# Changes to a minibinder for a DinB-like protein

The target was a DinB-like domain-containing protein from a Chloroflexia bacterium.

Target sequence: MPESTPSPAVAEAIARIERSWQRLNAELDQIPRQRMLESGAVGVWSIKDLLGHIAYWDSEALGAGQRHLAGEPDPDYDFDAINAREAALRADRGLDEQWAEMNQAHQAVVAYVRAQSGDEPTALGLCGCLEGYTHEHYDTHAADVRAWRDRAGL

Starting binder sequence: DEEDEEERRKIKNKRARILMRILRPLYMELYDLIAEQLENPDDEDSEERKERIEEIEEIIKILARRLAELMWEP

Computed backbone of the complex, before any changes:
């Protein structure tokens, strides 16, 4: 099913999310695969753990978007508890599986925004809702990955 | 101890929720202004609107960095 062509404003909002995604992946692409399992790259996490962390919050962004459109509040997140729980659930996943999950979660968020493109106020409100889970989150972790690359000589 | 750590965690989570509630309407205003600027790039309000966009982007940068410290760092 073809999506509606987004307005220039919706296209720009999506582009801001995609540019931050590209900045994150530019950092990740410089890391040898064998180094992605080393603990301590970001706090206590390996890069593989970080991929799962990003995947989880992109998946939560879909729920947040649905709640936003329904006029429902966000849950009272316990961020540290959620982050620890989700890392533990993914601890035994392979790197390729975790990378695929992250990419699929990102694509689902973008697809969700694009599906609203025929209604500009709705799509822009949704982008505003999603920024903390996506654009801001990706840039935060792109900086974290860059800092680890510098420490590791990568 | 355990009780003090739980209280610190509750405060951290509350501050993050407050920042999220502040940031969302700022992003909504930002995108509304971007939409207007793209639709009417040469109207008499264009320069003031650009200045407001820049102002909101700077505010968001400050608050979003603070939020990231609360949400994604131990």
């Amino acid at each position: 099913m073809p999506e509606s062509t987004p307005s220039p404003a919706v296209a720009e909002a999506i582009a801001r999310i995609e540019r931050s995604w590209q900045r994150l992946n530019a950092e990740l692409d410089q890391i040898p695969r064998q180094r992605m399992l080393e603990s301590g790259a970001v706090g206590v996490w390996s890069i593989k753990d970080l991929l799962g962390h990003i995947a989880y919050w992109d998946s939560e962004a879909l729920g947040a978007g649905q709640r936003h459109l329904a006029g429902e509040p966000d849950p009272d997140y316990d961020f540290d508890a959620i982050n620890a729980r989700e890392a533990a659930l993914r601890a035994d996943r392979g790197l390729d599986e975790q990378w695929a999950e992250m990419n699929q979660a990102h694509q689902a968020v973008v697809a969700y925004v694009r599906a609203q493109s025929g209604d500009e106020p709705t799509a822009l409100g949704l982008c505003g809702c999603l920024e903390g889970y996506t654009h801001e989150h990706y840039d935060t972790h792109a900086a974290d990955v860059r800092a680890w690359r510098d420490r590791a000589g990568l | 101890d355990e009780e003090d750590e739980e209280e610190r965690r509750k405060i951290k989570n509350k501050r993050a929720r407050i920042l999220m509630r502040i940031l969302r309407p700022l992003y909504m205003e930002l995108y509304d202004l971007i939409a207007e600027q793209l639709e009417n790039p040469d109207d008499e309000d264009s320069e003031e609107r650009k200045e407001r966009i820049e102002e909101i982007e700077e505010i968001i940068k400050i608050l979003a960095r603070r939020l990231a410290e609360l949400m994604w760092e131990p």

Nothing was measured in a lab: the structures and the effect of each change were all computed.

## Met28 to Phe and Tyr31 to Phe

This design was predicted to bind better than the start and became the current lead. In the binder's first helix, Met28 had only grazed the target's Gly125, whereas Phe28 lay against His68, Gly125 and Gly128. Glycines leave a helix surface open, which may suit a flat ring. Phe31 kept the tyrosine's packing but gave up its hydrogen bond to the target's Glu131. The two changes were not separated.

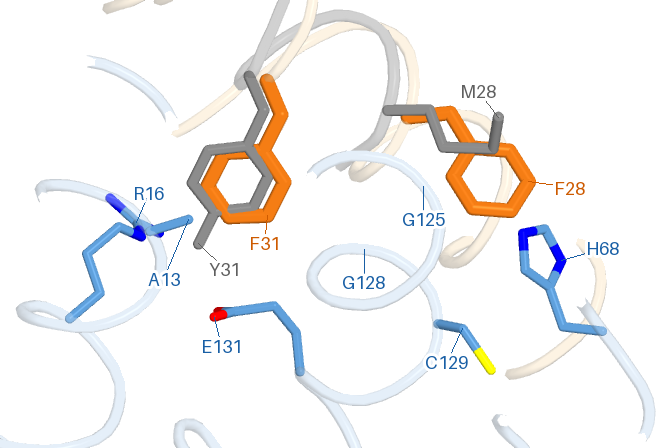
Met28 to Phe and Tyr31 to Phe near target Arg16, His68, Gly128 and Glu131, with old side chains gray, new ones orange and target residues blue. These views use one predicted model apiece and draw its polar contacts as dashes; the discussion ignores those that don't recur across predictions.

## Leu38 to Tyr

Predicted binding was about the same, so the current lead stayed. Like leucine, this first-helix tyrosine rested on the target's Pro8 and Ala9. Binder Ile34 gained contact with Ala9, without evident benefit.

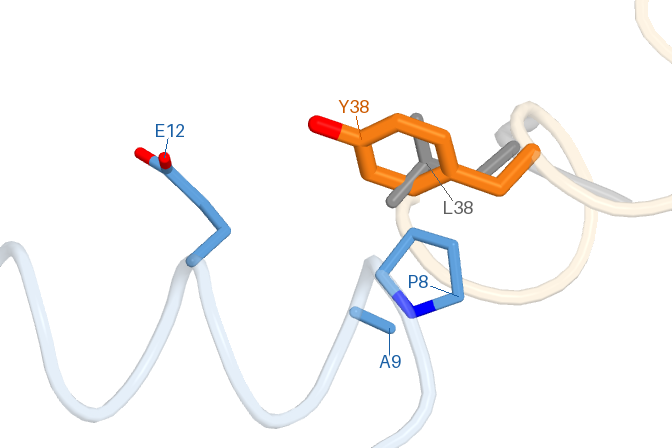
Leu38 to Tyr beside target Pro8, Ala9 and Glu12.

## Phe28 to Leu

The design was predicted to bind worse than the current lead. Leucine reached the target's Gly125 but neither His68 nor Gly128, and binder Met20 lost contact with target Tyr77. This lone change suggested that greasiness was not enough without the ring's breadth.

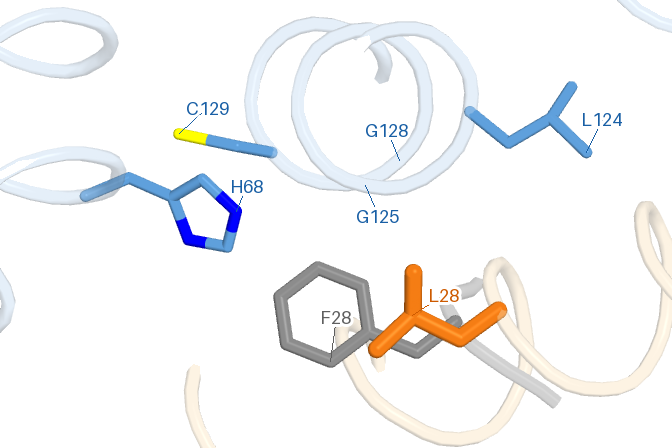
Phe28 to Leu near target His68, Gly125 and Gly128.

## Phe28 to Ile and Ala68 to Leu

This pair was also predicted to bind worse. Ile28 retained only the target's Gly125. In the binder's second helix, Leu68 added target Glu136 to alanine's contact with Thr140, which apparently did not make up for the missing ring.

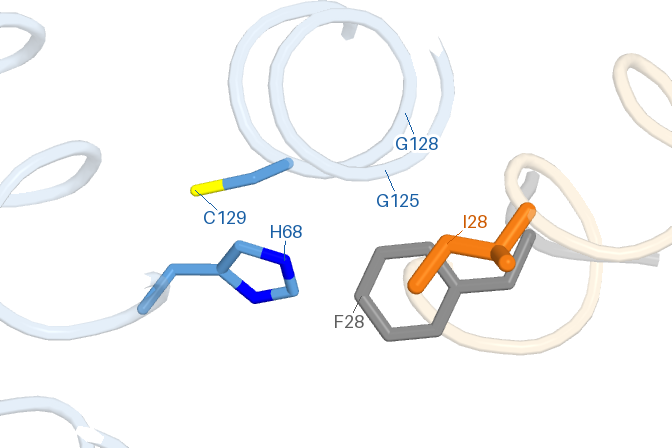
Phe28 to Ile near target His68, Gly125 and Gly128.

## Arg17 to Ile and Met71 to His

The design was predicted to bind far worse, and no reliable complex emerged. Arg17, in the first helix, had lain against the target's Asp76, whose charge isoleucine cannot complement. Met71, in the second, had packed on target Phe79, with its backbone hydrogen-bonded to Asn83. Either change could have been responsible.

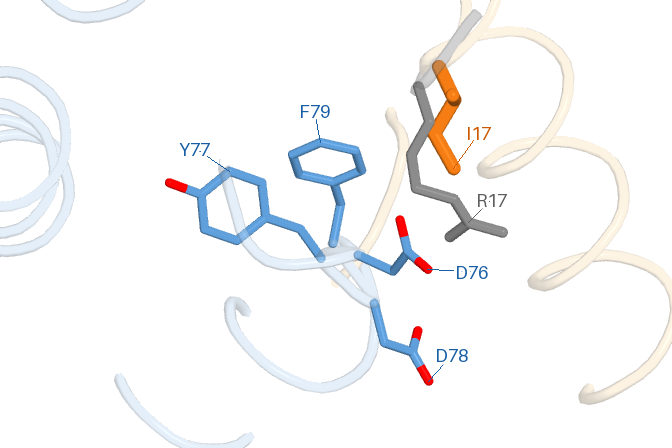
Arg17 to Ile, overlaid on the earlier pose, near target Asp76 and Tyr77.

## Asn13 to Phe and Ile34 to Asp

Far worse binding was predicted for these first-helix changes, and the binder's placement was uncertain. Phenylalanine could not supply Asn13's hydrogen bond to the target's Asp78. Ile34 had just brushed target Glu12, which an aspartate there might repel.

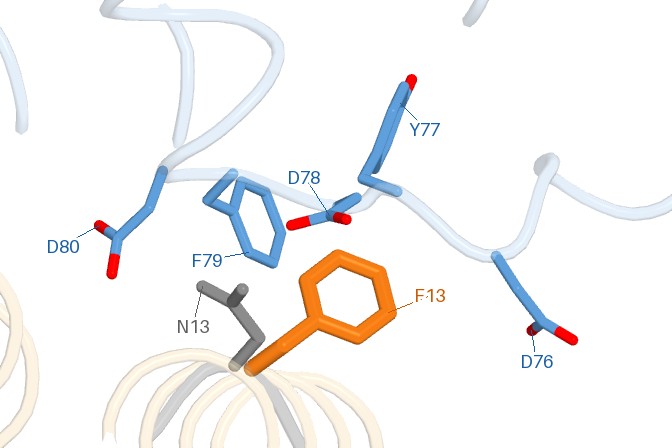
Asn13 to Phe, overlaid on the earlier pose, near target Asp78 and Phe79.

## Ala35 to Asn and Ala64 to Asp

This design was predicted to bind far worse. In the first helix, Asn35 turned faint contacts into packing on the target's Ala9 and Leu124 and a hydrogen bond to Glu120. In the second, however, Asp64 put a negative charge beside target Glu136, while binder Glu73 approached target Asp144. Repulsion plausibly outweighed the gains.

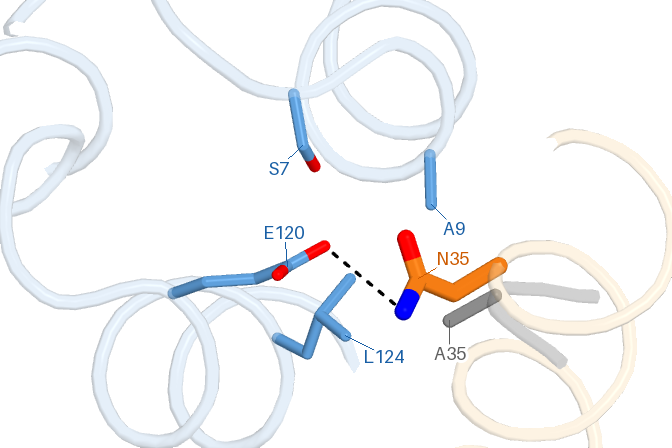
Ala35 to Asn near target Ala9, Glu120 and Leu124.

## Arg9 to Lys and Phe28 to Val

The pair was predicted to bind worse than the current lead. Position 9, early in the first helix, merely traded a faint contact with the target's Asp80 for one with Asp78. Val28 hardly reached target Leu124 and Gly125, a likelier cause, and binder Trp72 lost contact with target His141.

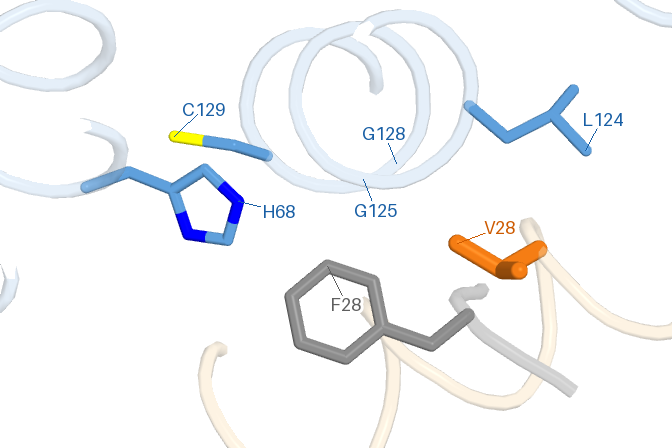
Phe28 to Val near target His68, Leu124 and Gly125.

## Phe31 to Tyr and Glu69 to Gln

Worse binding was predicted here too. Tyr31 restored the hydrogen bond to the target's Glu131, with the same packing partners as before. Position 69, in the second helix, made no stable contact in either form, and binder Pro74 left target Gly43. A hydroxyl pays for shedding water, so its bond may have brought no net gain, though Gln69 could also have mattered.

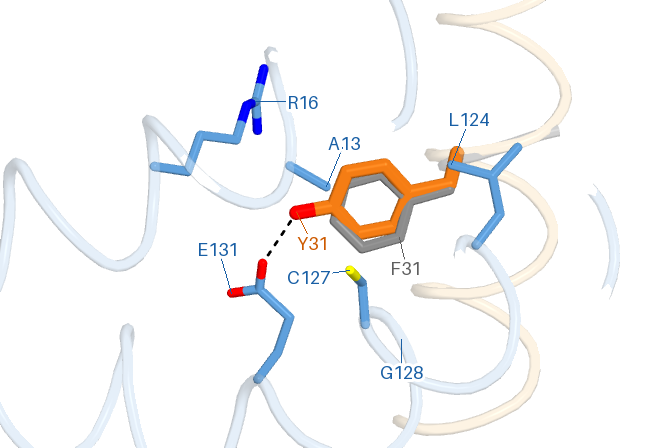
Phe31 to Tyr near target Arg16, Leu124 and Glu131.

## Arg9 to His and Ala64 to Thr

The design was predicted to bind worse. His9 hydrogen-bonded to the target's Asp78 and Asp80, where arginine had made only slight contact. Thr64 still lay against target Glu136, but binder Tyr27 lost its hydrogen bond to that glutamate, perhaps through crowding by the branched threonine.

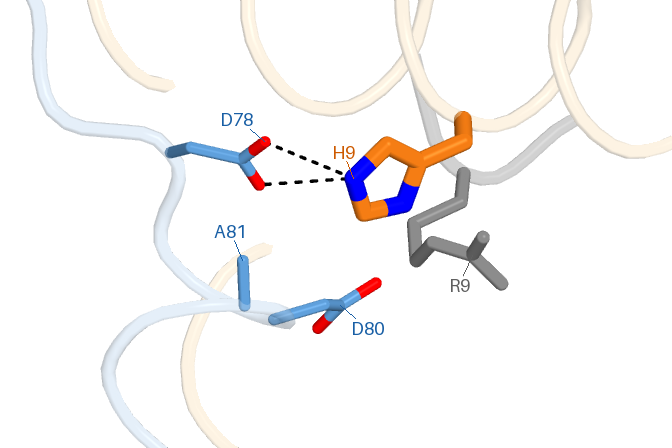
Arg9 to His beside target Asp78 and Asp80.

## Tyr27 to Gln and Ala35 to Asn

Together these first-helix changes were predicted to bind far worse. Gln27 hydrogen-bonded to the target's Glu136 but no longer packed against it as the ring had. Asn35 pressed on target Ala9 and Leu124, while binder Phe31 lost Leu124, binder Leu38 lost Pro8, and binder Glu39 neared the like-charged target Glu120. Both designs carrying Asn35 fared badly, but neither isolated it.

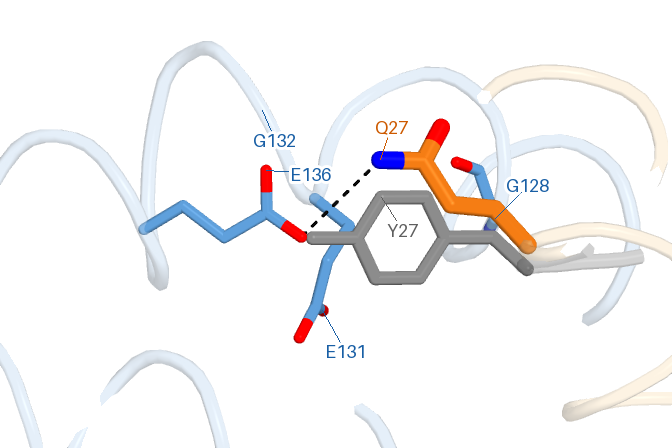
Tyr27 to Gln near target Gly128, Glu131 and Glu136.

## Ala64 to Leu

This single change was predicted to bind far worse. Leucine still touched the target's Glu136, but binder Met20 and Trp72 lost target Tyr77 and His141, respectively. Alongside the aspartate and threonine designs, this suggested little room here, with bulk unsettling the wider interface.

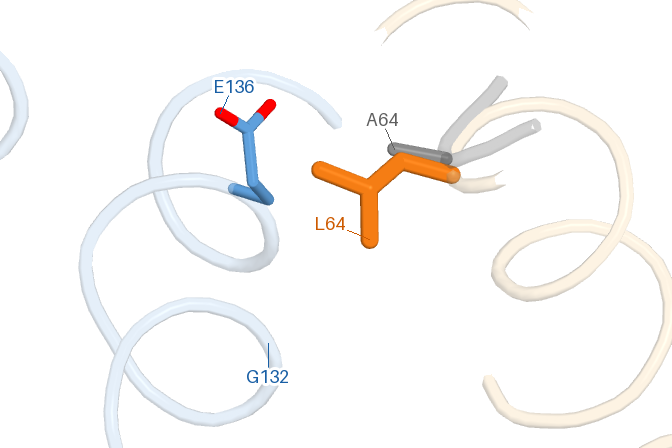
Ala64 to Leu beside target Gly132 and Glu136.

## Lys12 to Tyr and Asn13 to Ile

The design was predicted to bind far worse and had no trustworthy bound arrangement. The new side chains could not reproduce Lys12's salt bridge to the target's Asp80 or Asn13's hydrogen bond to Asp78. That acidic stretch probably needed polar partners on the first helix.

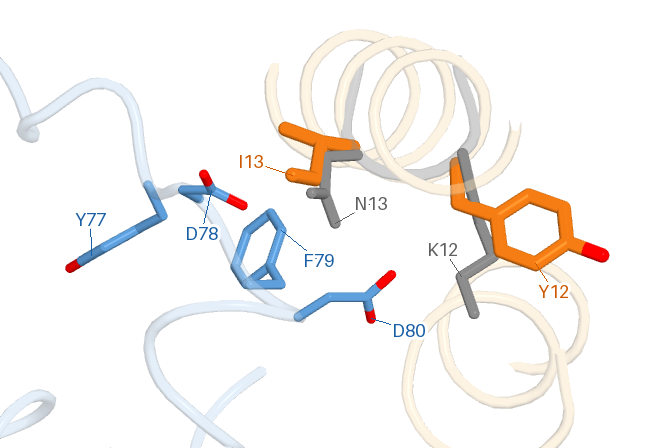
Lys12 to Tyr and Asn13 to Ile, overlaid on the earlier pose, near target Asp78 and Asp80.

## Met20 to Leu and Phe28 to Tyr

This pair was predicted to bind worse. In the first helix, Leu20 kept the target's Tyr77 and Tyr133 but exchanged Phe79 for Gly132. Tyr28, although aromatic, held only target Gly125, so its hydroxyl may have kept the ring from settling as phenylalanine had.

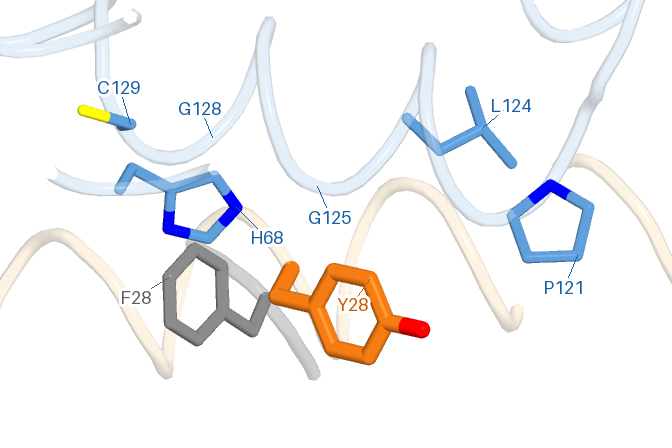
Phe28 to Tyr near target His68, Gly125 and Gly128.

## Arg9 to Lys and Leu30 to Ile

These conservative first-helix changes were predicted to bind worse. As before, position 9 only skimmed the target's Asp80, and position 30 its Arg16. Binder Tyr27 gained target Gly132 but lost its hydrogen bond to Glu136, and binder Phe31 lost target Leu124. The changed residues' own contacts did not explain this.

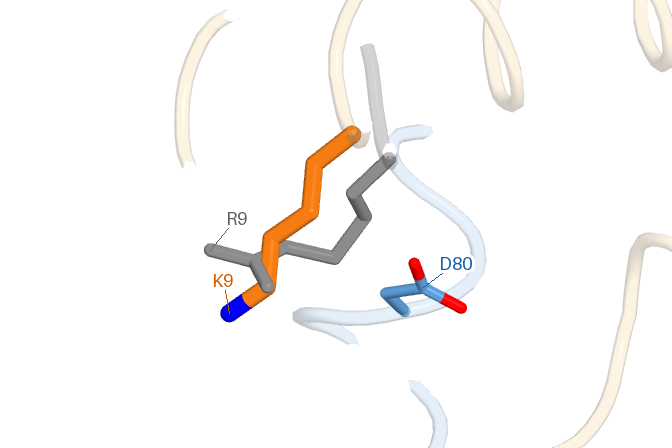
Arg9 to Lys near target Asp80.

## Leu30 to Tyr and Leu38 to Lys

Far worse binding was predicted. Tyr30 remained marginal beside the target's Arg16, while Lys38 abandoned Pro8 and Ala9 for a salt bridge with Glu12. Binder Asn13 shifted its hydrogen bond from target Asp78 to Tyr77's backbone, and binder Phe28 traded target His68 for Leu124. The binder seemed to have slipped, at a cost the salt bridge did not repay.

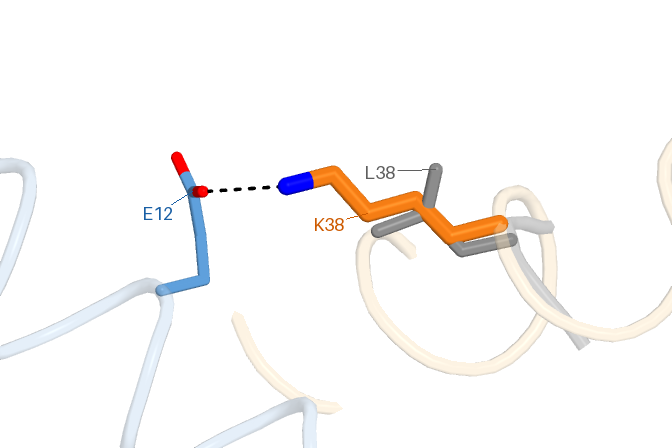
Leu38 to Lys beside target Glu12, with the old binder overlaid on the new pose.

## Leu67 to Ala

The design was predicted to bind better and became the current lead. Neither side chain at this second-helix position made lasting contact with the target, although binder Tyr27 gained packing on target Gly132. The effect was probably indirect, perhaps through how the binder's helices sat together.

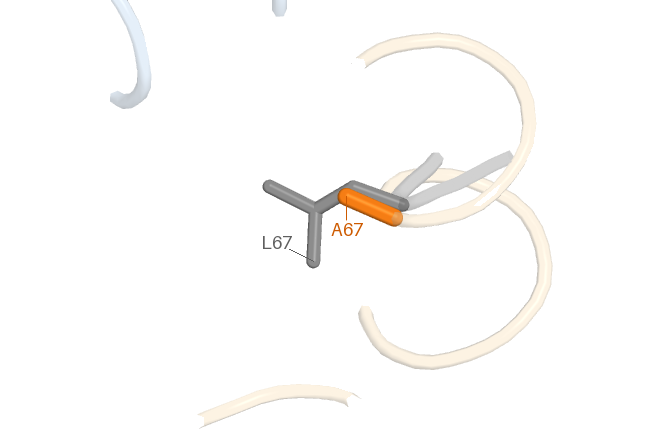
Leu67 to Ala, with no target residue close enough to draw.

## Leu23 to Lys and Glu73 to Pro

Added to Ala67, this pair was predicted to bind better and became the current lead. In the first helix, Leu23 had made no stable contact, whereas Lys23 formed a salt bridge with the target's Glu136. In the binder's tail, Glu73 had grazed the like-charged target Asp80; Pro73 removed that charge and took over Pro74's packing on target Trp45. Binder Tyr27 lost Gly132 again. Both changes plausibly suited this acidic surface, but neither was tried alone.

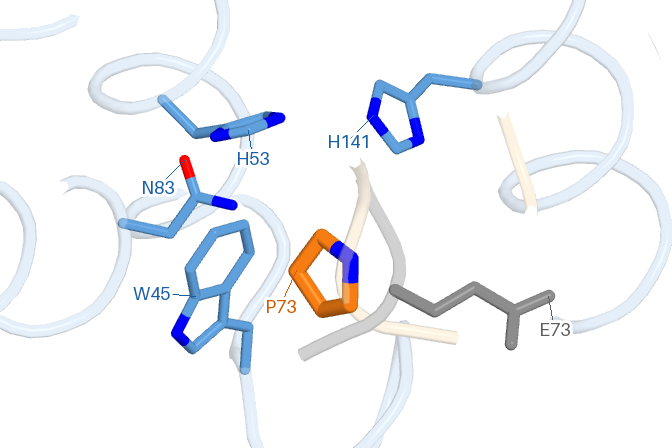
Glu73 to Pro near target Trp45, His53, Asn83 and His141.

## Arg17 to Gln and Leu38 to Thr

This design was predicted to bind worse than the current lead. Gln17 hydrogen-bonded to the backbone of the target's Pro75 and Tyr77 but forfeited arginine's salt bridge with Asp76. Thr38 kept target Pro8 without Ala9, and binder Phe28 lost target His68 and Gly128. The new polar contacts apparently did not compensate.

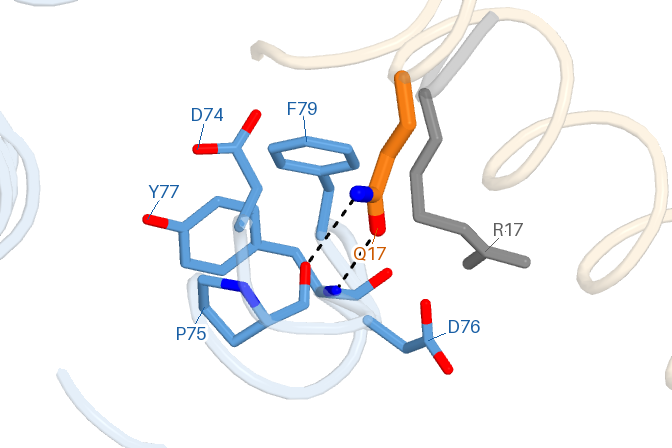
Arg17 to Gln near target Pro75, Asp76 and Tyr77.

## The overall best design

The best design carried Leu23 to Lys, Met28 to Phe, Tyr31 to Phe, Leu67 to Ala and Glu73 to Pro. It was predicted to bind far better than the start, with a confidently modelled interface.

Final binder sequence: DEEDEEERRKIKNKRARILMRIKRPLYFELFDLIAEQLENPDDEDSEERKERIEEIEEIIKILARRAAELMWPP

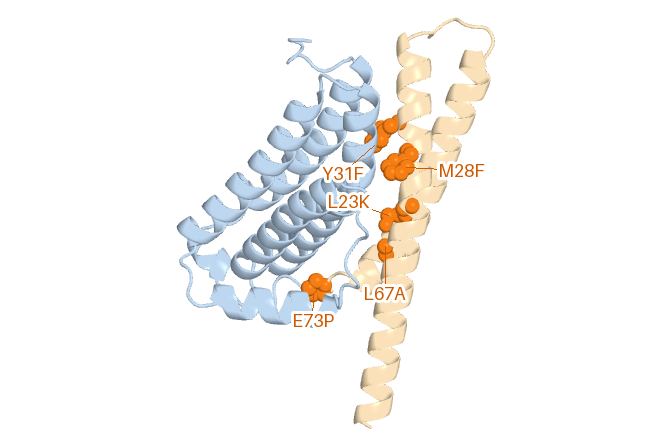
The final complex, with the target pale blue, the binder pale orange and side chains that differ from the start as orange spheres.

## What this target wants from a binder

The predictions favored aromatic binder residues Tyr27, Phe28 and Phe31 over the target helix around Gly125 and Gly128, with the clearest evidence for Phe28. They also favored polar partners for the target's acids: Lys12 for Asp80, Asn13 for Asp78, Arg17 for Asp76 and Lys23 for Glu136, though these were only changed in pairs. Binder Arg24 and Glu57, never varied, formed salt bridges with target Asp74 and Arg16.

Nonpolar contacts completed the modelled interface: binder Met20 and Met71 on target Phe79, Leu38 on Pro8 and Ala9, Pro73 on Trp45, and Trp72 among His53, Trp57, His137 and His141. Alanine was favored at binder positions 64 and 67.

The predictions argued against bulk at 64, negative charge near the target's acids, hydrophobic replacements at 12, 13 and 17, and gaining a hydrogen bond or salt bridge at the expense of established packing.